# Tuning an antibody Fv against a glyoxalase-family protein

The target is a glyoxalase/bleomycin resistance protein/dihydroxybiphenyl dioxygenase from Gigasporaceae, possibly a single domain: MSQQPALGSIHHFYISVSDYEKSVEFYDSFLPKLGQFGINRAKEEYKDIKHIKYAVGYHHLAWNATSKEEVDKFYEFLVDKNYKILDAPKDYNYAPVYYAVFWEDPDGIKLELCYAPFPYESENKQE

The starting binder is an antibody Fv: VH: EVQLQQSGPELVKPGASVKISCKASGYTFGDEDMNWVKQSHGKNLEWIGLINLQNGETRYNQKFKGKATLTVDKSSRTAYMELLSLTSEDSAVYYCARSTPKSLVLRVWGAGTTVTVSS VL: DIQMTQTTSSLSASLGDRVTISCRASQDIGTRLHWYQQKPDGTVNLLIFYADWLRSGVPSRFSGSGSGTDYSLTISNLEQEDIATYFCQQSKTLPVTFGGGTKLEIK

The two are predicted to dock like this:
């Protein structure tokens, strides 16, 4: 029998941000507990380098919603905060049920809230 | 922030028609629905319908079909409501209110336009 | 059409009081319930969207609760500027509909 490593779940994930205080305020507005997600100030020599969407590296981060209503309710929150919304709520063909909204953080990092009660399937593509 | 500017008060005779306007200004994300709401006797609110400011699509409360016609000047982001065959029952304050599509949360309201129908 | 009922049409309270305004839907509307304040001059402001989310800039003394068919708007520490009529509105189905309003007066 062949042996291969089996990693556990993700312990934590950090992003580097240009304006720490602004990003903390932004994420605190919808993440009451950061948990495995963390925020670090970018080093001084890199603070002016912006995230480039769809370039090699970080693509986007998604959270689970428990219903389409929660996605719609969160969309209204994004409107209320005047955050930059990339795509208003709609259905996607990634799975039998996939309903999502997309927005940006202060550094242009792509974010998503999705209602997808079926498991994510590896043959589906995401933007 | 979005602001809504409504046209001034109207005094009209029964049987006439009136056209009132609502201009949206300021930046907004995406499409906009302009809703119209009637307030009778300073209390009862009734939704008349909406028009999408970008594509002109309308939805009407069945109660107001044949009474109200919604149009838009897309370039100026100005919505219009025409009320036909006016009677005393049409005397009211008419509000425009802006929502994003699919939400129907009336986030921004105009100051209202008073329409008085008197013989 | 979904009927929205605010059984209390008028309410009188003292400065500093806590008041609760009720709204009932004729059928399940989930959390698609919004609260508006209409000042005596006719100005209308959104206070709360989706039952319990406070609009940015609205004082924290306002809060909302409920789901399904029964909803409440609570105002703690009443202030003079809270003199207004309060309306609930459902957005579950078209036509959207409003409660009859609850006029709040401070004695």
């Amino acid at each position: 029998m062949s042996q291969q490593p089996a990693l556990g779940s993700i312990h934590h994930f950090y992003i580097s941000v240009s304006d720490y205080e602004k990003s903390v305020e932004f994420y605190d507005s919808f993440l009451p507990k950061l948990g495995q997600f963390g925020i670090n100030r970018a080093k001084e020599e890199y603070k002016d380098i912006k995230h480039i969407k769809y370039a090699v590296g970080y693509h986007h981060l998604a959270w689970n919603a428990t219903s389409k209503e929660e996605v719609d309710k969160f969309y209204e929150f994004l409107v209320d905060k005047n955050y930059k919304i990339l795509d208003a709520p709609k259905d996607y063909n990634y799975a039998p049920v996939y309903y999502a909204v997309f927005w940006e953080d202060p550094d242009g990092i792509k974010l998503e809230l999705c209602y997808a009660p079926f498991p994510y399937e590896s043959e589906n593509k995401q933007e | 922030e979005v602001q809504l500017q409504q046209s001034g008060p109207e005094l009209v005779k029964p049987g006439a028609s009136v056209k009132i306007s609502c201009k949206a200004s300021g930046y907004t994300f995406g499409d906009e629905d302009m809703n119209w709401v009637k307030q009778s006797h300073g209390k009862n609110l009734e939704w008349i319908g909406l028009i999408n400011l970008q594509n002109g699509e309308t939805r009407y409360n069945q109660k107001f079909k044949g009474k109200a016609t919604l149009t838009v000047d897309k370039s100026s982001r100005t919505a219009y409501m025409e009320l036909l065959s006016l009677t005393s029952e049409d005397s009211a304050v008419y509000y425009c209110a802006r929502s994003t599509p699919k939400s129907l949360v009336l986030r921004v309201w105009g100051a209202g336009t008073t329409v008085t129908v008197s013989s | 059409d979904i009927q929205m009922t605010q059984t209390t049409s008028s309410l009188s309270a003292s400065l500093g009081d806590r008041v609760t305004i009720s709204c009932r839907a004729s059928q399940d509307i989930g959390t698609r319930l919004h609260w508006y304040q209409q000042k005596p001059d006719g100005t209308v402001n959104l206070l709360i969207f989706y039952a319990d989310w406070l609009r940015s800039g609205v004082p924290s003394r306002f809060s909302g609760s409920g789901s399904g068919t029964d909803y409440s708007l609570t105002i703690s520490n009443l202030e003079q500027e809270d003199i207004a009529t309060y309306f609930c509105q459902q957005s579950k189905t078209l036509p959207v509909t409003f409660g009859g309003g609850t006029k709040l007066e401070i004695k």

The site is a helical stretch of the target, from Glu69 to Lys81, and the loop residues beyond it, including Ile85 and Pro89. Binder residues are marked VH or VL, and numbering runs sequentially along each chain. Every structure and binding effect here is computed rather than measured. Each design is compared with the working design, the best one up to that point.

## VL p.Phe49Ser

Would VL p.Phe49Ser be expected to raise or lower binding? Lower it, most likely.

This framework phenylalanine rests against target Glu76, Phe77 and Asp80, whereas serine only grazes Glu76. VH Arg107 also loses its salt bridges to Glu76 and Asp80, so the ring may support its neighbours as well as cover the helix. New salt bridges elsewhere do not compensate, and Phe49 stays.

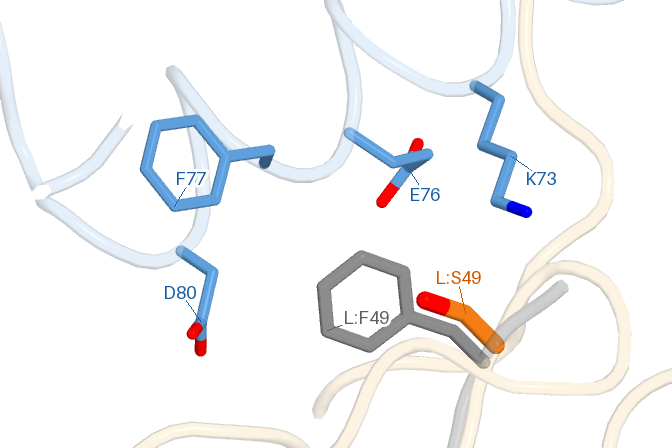
VL p.Phe49Ser, with the old side chain gray, the new one orange, and target Lys73, Glu76, Phe77 and Asp80 blue. Here and below, any dashes link polar atoms that lie close in one sampled model; a bond that most other predictions lack is treated as absent in the text.

## VL p.Gly30Gln

Does VL p.Gly30Gln bind more tightly or more loosely? More loosely, the prediction says.

Both residues merely brush target Glu69 from CDR-L1. Meanwhile, backbone hydrogen bonds from VL Thr31 to Glu69 and VL Tyr50 to Lys73 disappear. Glycine may permit a loop shape that glutamine disturbs, and it is retained.

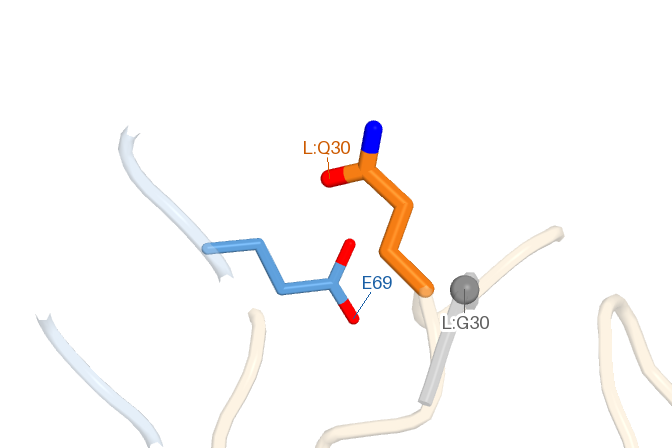
VL p.Gly30Gln beside target Glu69.

## VH p.Phe29Tyr + VL p.Tyr50Arg

Where does VH p.Phe29Tyr + VL p.Tyr50Arg stand? Far behind the working design in predicted binding.

In CDR-H1, the ring at position 29 shifts from target Ile85 to Tyr83 and Lys84. In CDR-L2, arginine gains a salt bridge to Glu69 but gives up tyrosine's packing on Asp72 and backbone hydrogen bond to Lys73. VH Val105 also leaves Glu76. Neither swap can be blamed individually, and both are dropped.

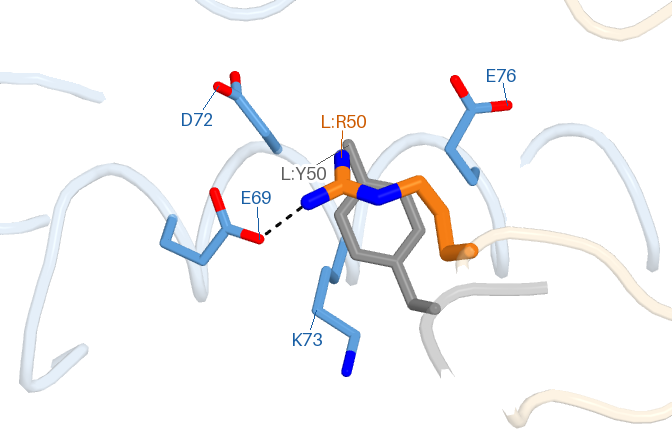
VL p.Tyr50Arg with target Glu69, Asp72, Lys73 and Glu76.

## VH p.Lys102Val + VL p.Leu54Asn

Would VH p.Lys102Val + VL p.Leu54Asn be worth keeping? Yes, predicted binding improves.

The CDR-H3 lysine hardly reaches target Pro89, but valine nestles against Asp72, Tyr75 and Pro89. A compact nonpolar group plausibly suits those rings. VL position 54 stays at the fringe of Asp80, while the hydrogen bond to Glu76 passes from VH Ser103 to VH Thr100. The swaps are not tested separately, so they share the credit and both join the working design.

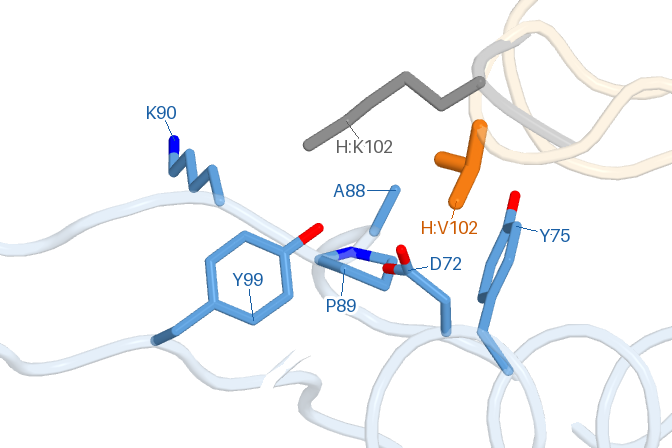
VH p.Lys102Val with target residues including Asp72, Tyr75 and Pro89.

## VH p.Arg107Tyr

Should VH p.Arg107Tyr raise or lower binding? It is predicted to lower it.

This CDR-H3 arginine forms salt bridges with target Glu76 and Asp80, hydrogen-bonds to the Glu76 backbone, and lies against Val79 and Asp80. Tyrosine keeps only the Val79 contact. Losing a positive charge between acidic side chains is the likely cost, so arginine remains.

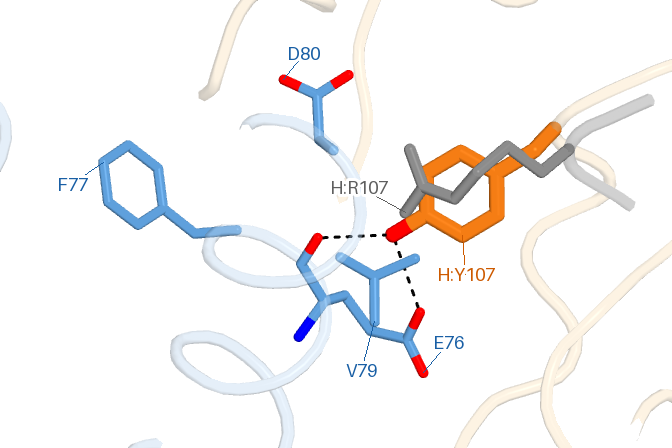
VH p.Arg107Tyr with target Glu76, Phe77, Val79 and Asp80.

## VL p.Tyr50Glu

Is VL p.Tyr50Glu a tighter or looser binder? Neither; it is modelled to bind about as well.

Of tyrosine's partners, target Asp72, Lys73 and Glu76, glutamate touches only Lys73. The surroundings rearrange: VL Thr31 moves its hydrogen bonding from Glu69 to Lys73, and VL Lys92 pairs with Glu69. These gains may offset the losses, but with no net benefit, tyrosine stays.

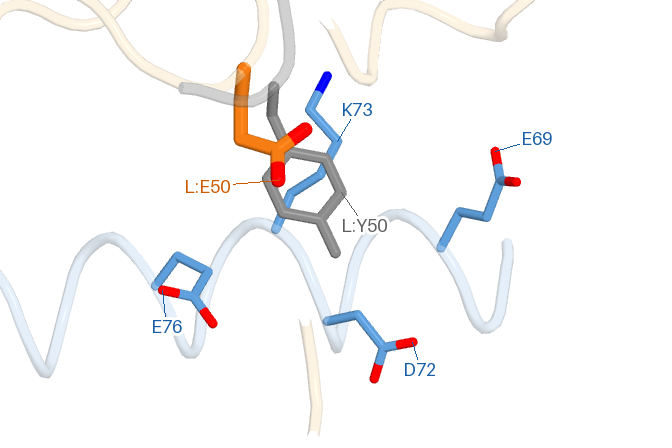
VL p.Tyr50Glu with target Glu69, Asp72, Lys73 and Glu76.

## VH p.Phe29Gln

How does VH p.Phe29Gln compare with the working design? It comes out ahead in computed binding.

Phenylalanine simply leans on target Ile85. Glutamine preserves that contact and adds hydrogen bonds to the backbone of Tyr83 and Ile85. Loops often leave backbone groups available, which probably makes an amide a good match here. VH Ser103 also regains a hydrogen bond to Glu76. The swap is carried forward.

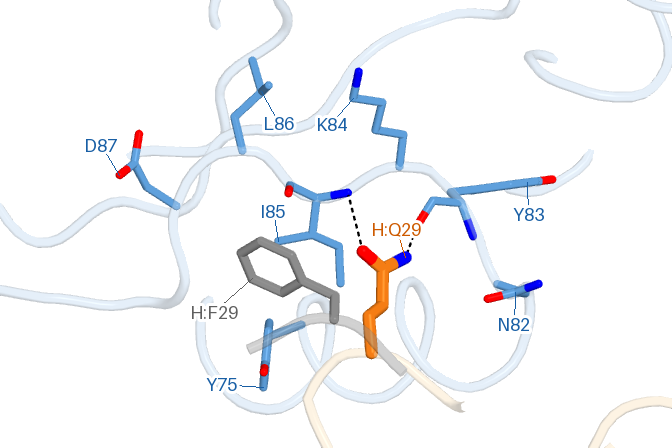
VH p.Phe29Gln near target Tyr83, Lys84, Ile85 and their neighbours.

## VL p.Phe49Met

Is VL p.Phe49Met worth adopting? No, predicted binding declines.

Methionine holds on to target Asp80 but loses the packing against Glu76 and Phe77. Together with the serine result, this suggests that the position needs the breadth of a ring, and that being hydrophobic is not enough. Phe49 is kept.

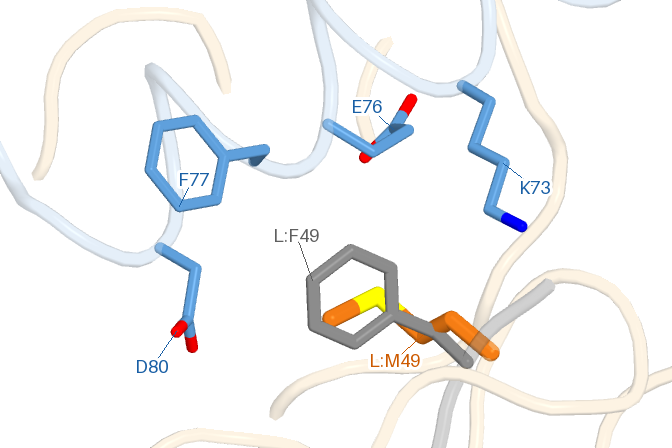
VL p.Phe49Met with target Lys73, Glu76, Phe77 and Asp80.

## VL p.Ser56His

Would VL p.Ser56His push binding up or down? Neither; the prediction is essentially unchanged.

This CDR-L2 serine hydrogen-bonds to target Asp80 through both backbone and side chain. Histidine retains only the backbone bond, suggesting that the hydroxyl contributes little. The working design keeps serine.

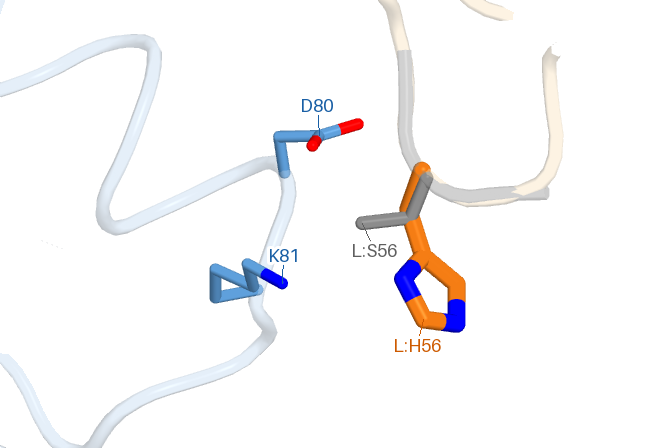
VL p.Ser56His beside target Asp80 and Lys81.

## VL p.Arg55Lys

Does VL p.Arg55Lys hold the target more tightly or more loosely? It is expected to bind about equally well.

Both side chains are positive, and both only skim target Asp80 from CDR-L2. No other contacts change, so arginine is left in place.

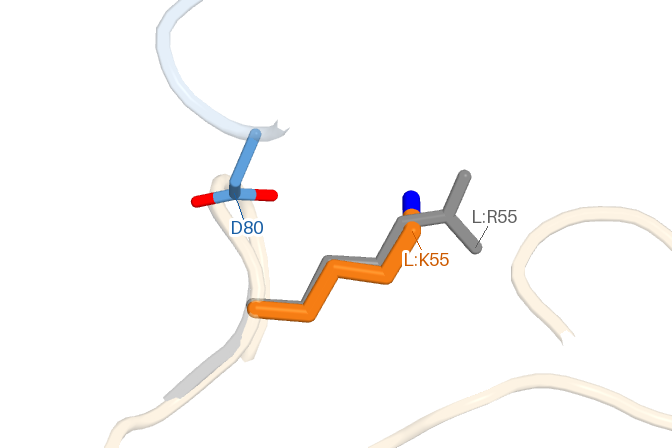
VL p.Arg55Lys beside target Asp80.

## VL p.Trp53Leu

Where does VL p.Trp53Leu land? Ahead of the working design, by prediction.

The CDR-L2 tryptophan lies across target Lys73, Phe74 and Phe77, while leucine touches only Lys73. Nothing is gained elsewhere, so the contacts do not explain the improvement. Leucine enters the working design.

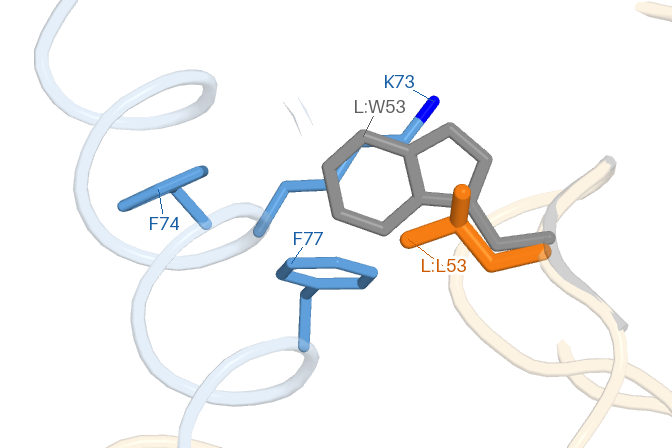
VL p.Trp53Leu with target Lys73, Phe74 and Phe77.

## VH p.Gly30Val + VH p.Val105Ala

Does VH p.Gly30Val + VH p.Val105Ala earn a place? No, modelled binding falls.

In CDR-H1, glycine scarcely meets target Tyr75, and valine adds packing on Tyr75 and Val79. In CDR-H3, however, shortening Val105 to alanine removes its contact with Glu76. VH Val102 also loses Pro89, and VL Thr31 loses its hydrogen bonds to Glu69. This design alone cannot separate the swaps, and neither is kept.

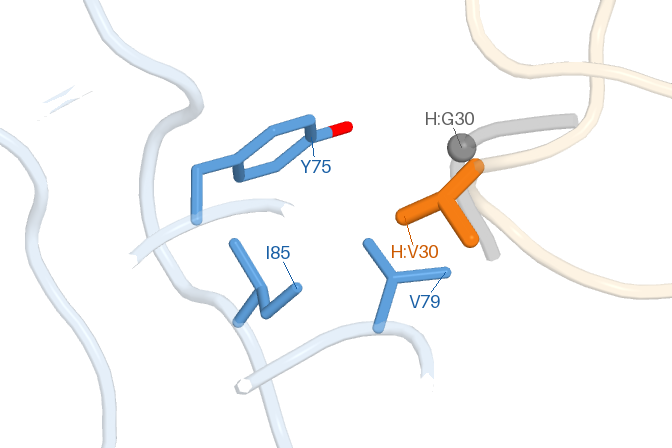
VH p.Gly30Val with target Tyr75, Val79 and Ile85.

## VH p.Arg107Tyr + VL p.Asp52Leu

Is VH p.Arg107Tyr + VL p.Asp52Leu likely to raise or lower binding? Lower it, and by a large predicted margin.

This time tyrosine hydrogen-bonds to target Glu76 and packs against Glu76, Val79 and Asp80, but it still cannot supply arginine's salt bridges. In CDR-L2, replacing aspartate removes the salt bridge to Lys73, and leucine finds no stable partner. VL Tyr50 also loses contacts with Asp72 and Lys73. The steeper fall suggests an added cost from leucine, although tyrosine's solo test used an earlier working design. Both are discarded.

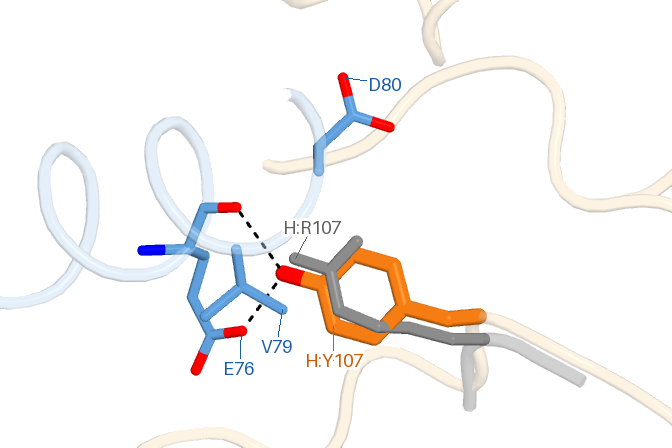
VH p.Arg107Tyr with target Glu76, Val79 and Asp80.

## VH p.Gly30Val

Does VH p.Gly30Val alone bind more tightly or more loosely? Neither; it is predicted to be about level.

Glycine sits at the edge of target Tyr75, and valine here only brushes Tyr75, Val79 and Ile85. That points to VH p.Val105Ala, alone or in combination, as the source of the earlier pair's decline. Glycine stays.

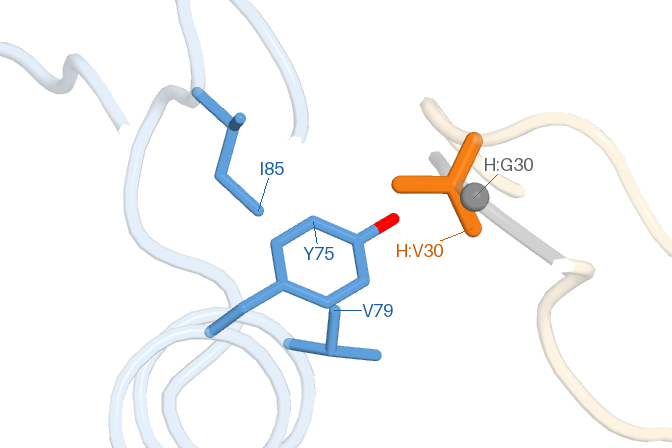
VH p.Gly30Val on its own, beside target Tyr75, Val79 and Ile85.

## The resulting design

The best design carries VH p.Phe29Gln + VH p.Lys102Val + VL p.Trp53Leu + VL p.Leu54Asn. Its predicted binding is far better than the start's, and its interface is modelled with confidence.

Its sequence is: VH: EVQLQQSGPELVKPGASVKISCKASGYTQGDEDMNWVKQSHGKNLEWIGLINLQNGETRYNQKFKGKATLTVDKSSRTAYMELLSLTSEDSAVYYCARSTPVSLVLRVWGAGTTVTVSS VL: DIQMTQTTSSLSASLGDRVTISCRASQDIGTRLHWYQQKPDGTVNLLIFYADLNRSGVPSRFSGSGSGTDYSLTISNLEQEDIATYFCQQSKTLPVTFGGGTKLEIK

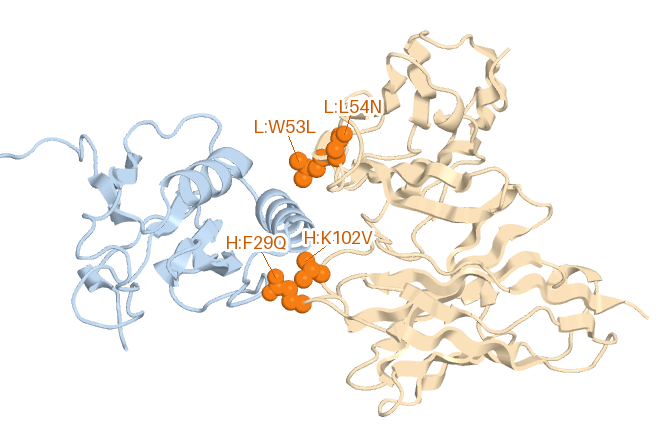
The whole final complex, with the target pale blue, the binder pale orange, and side chains that differ from the start as orange spheres.

## What this target wants

The predictions favor a binder that matches the helix's charges and covers the surface between them. Target Glu76 and Asp80 are best served by arginine at VH 107, phenylalanine at VL 49 and, probably, valine at VH 105. VH Thr100 and Ser103 add hydrogen bonds to Glu76. Further along, VL Thr31 and Arg32 meet Glu69 and Asp72, while VL Asp52 pairs with Lys73.

Toward the loop, the models favor an amide at VH 29 for the Tyr83 and Ile85 backbone. They also favor compact, nonpolar valine at VH 102 against Tyr75 and Pro89, though it is only tested alongside VL Asn54. At VL 53, leucine is preferred to the bulkier tryptophan. VH 30, VL 50, VL 55 and VL 56 each tolerate an alternative without gaining from it.

The predictions argue against removing the VL 49 ring, neutralizing VH 107, placing glutamine at VL 30, or combining VH Tyr29 with VL Arg50. A new salt bridge is no guarantee either: VL Arg55 gains one with target Asp80 only in designs predicted to bind worse.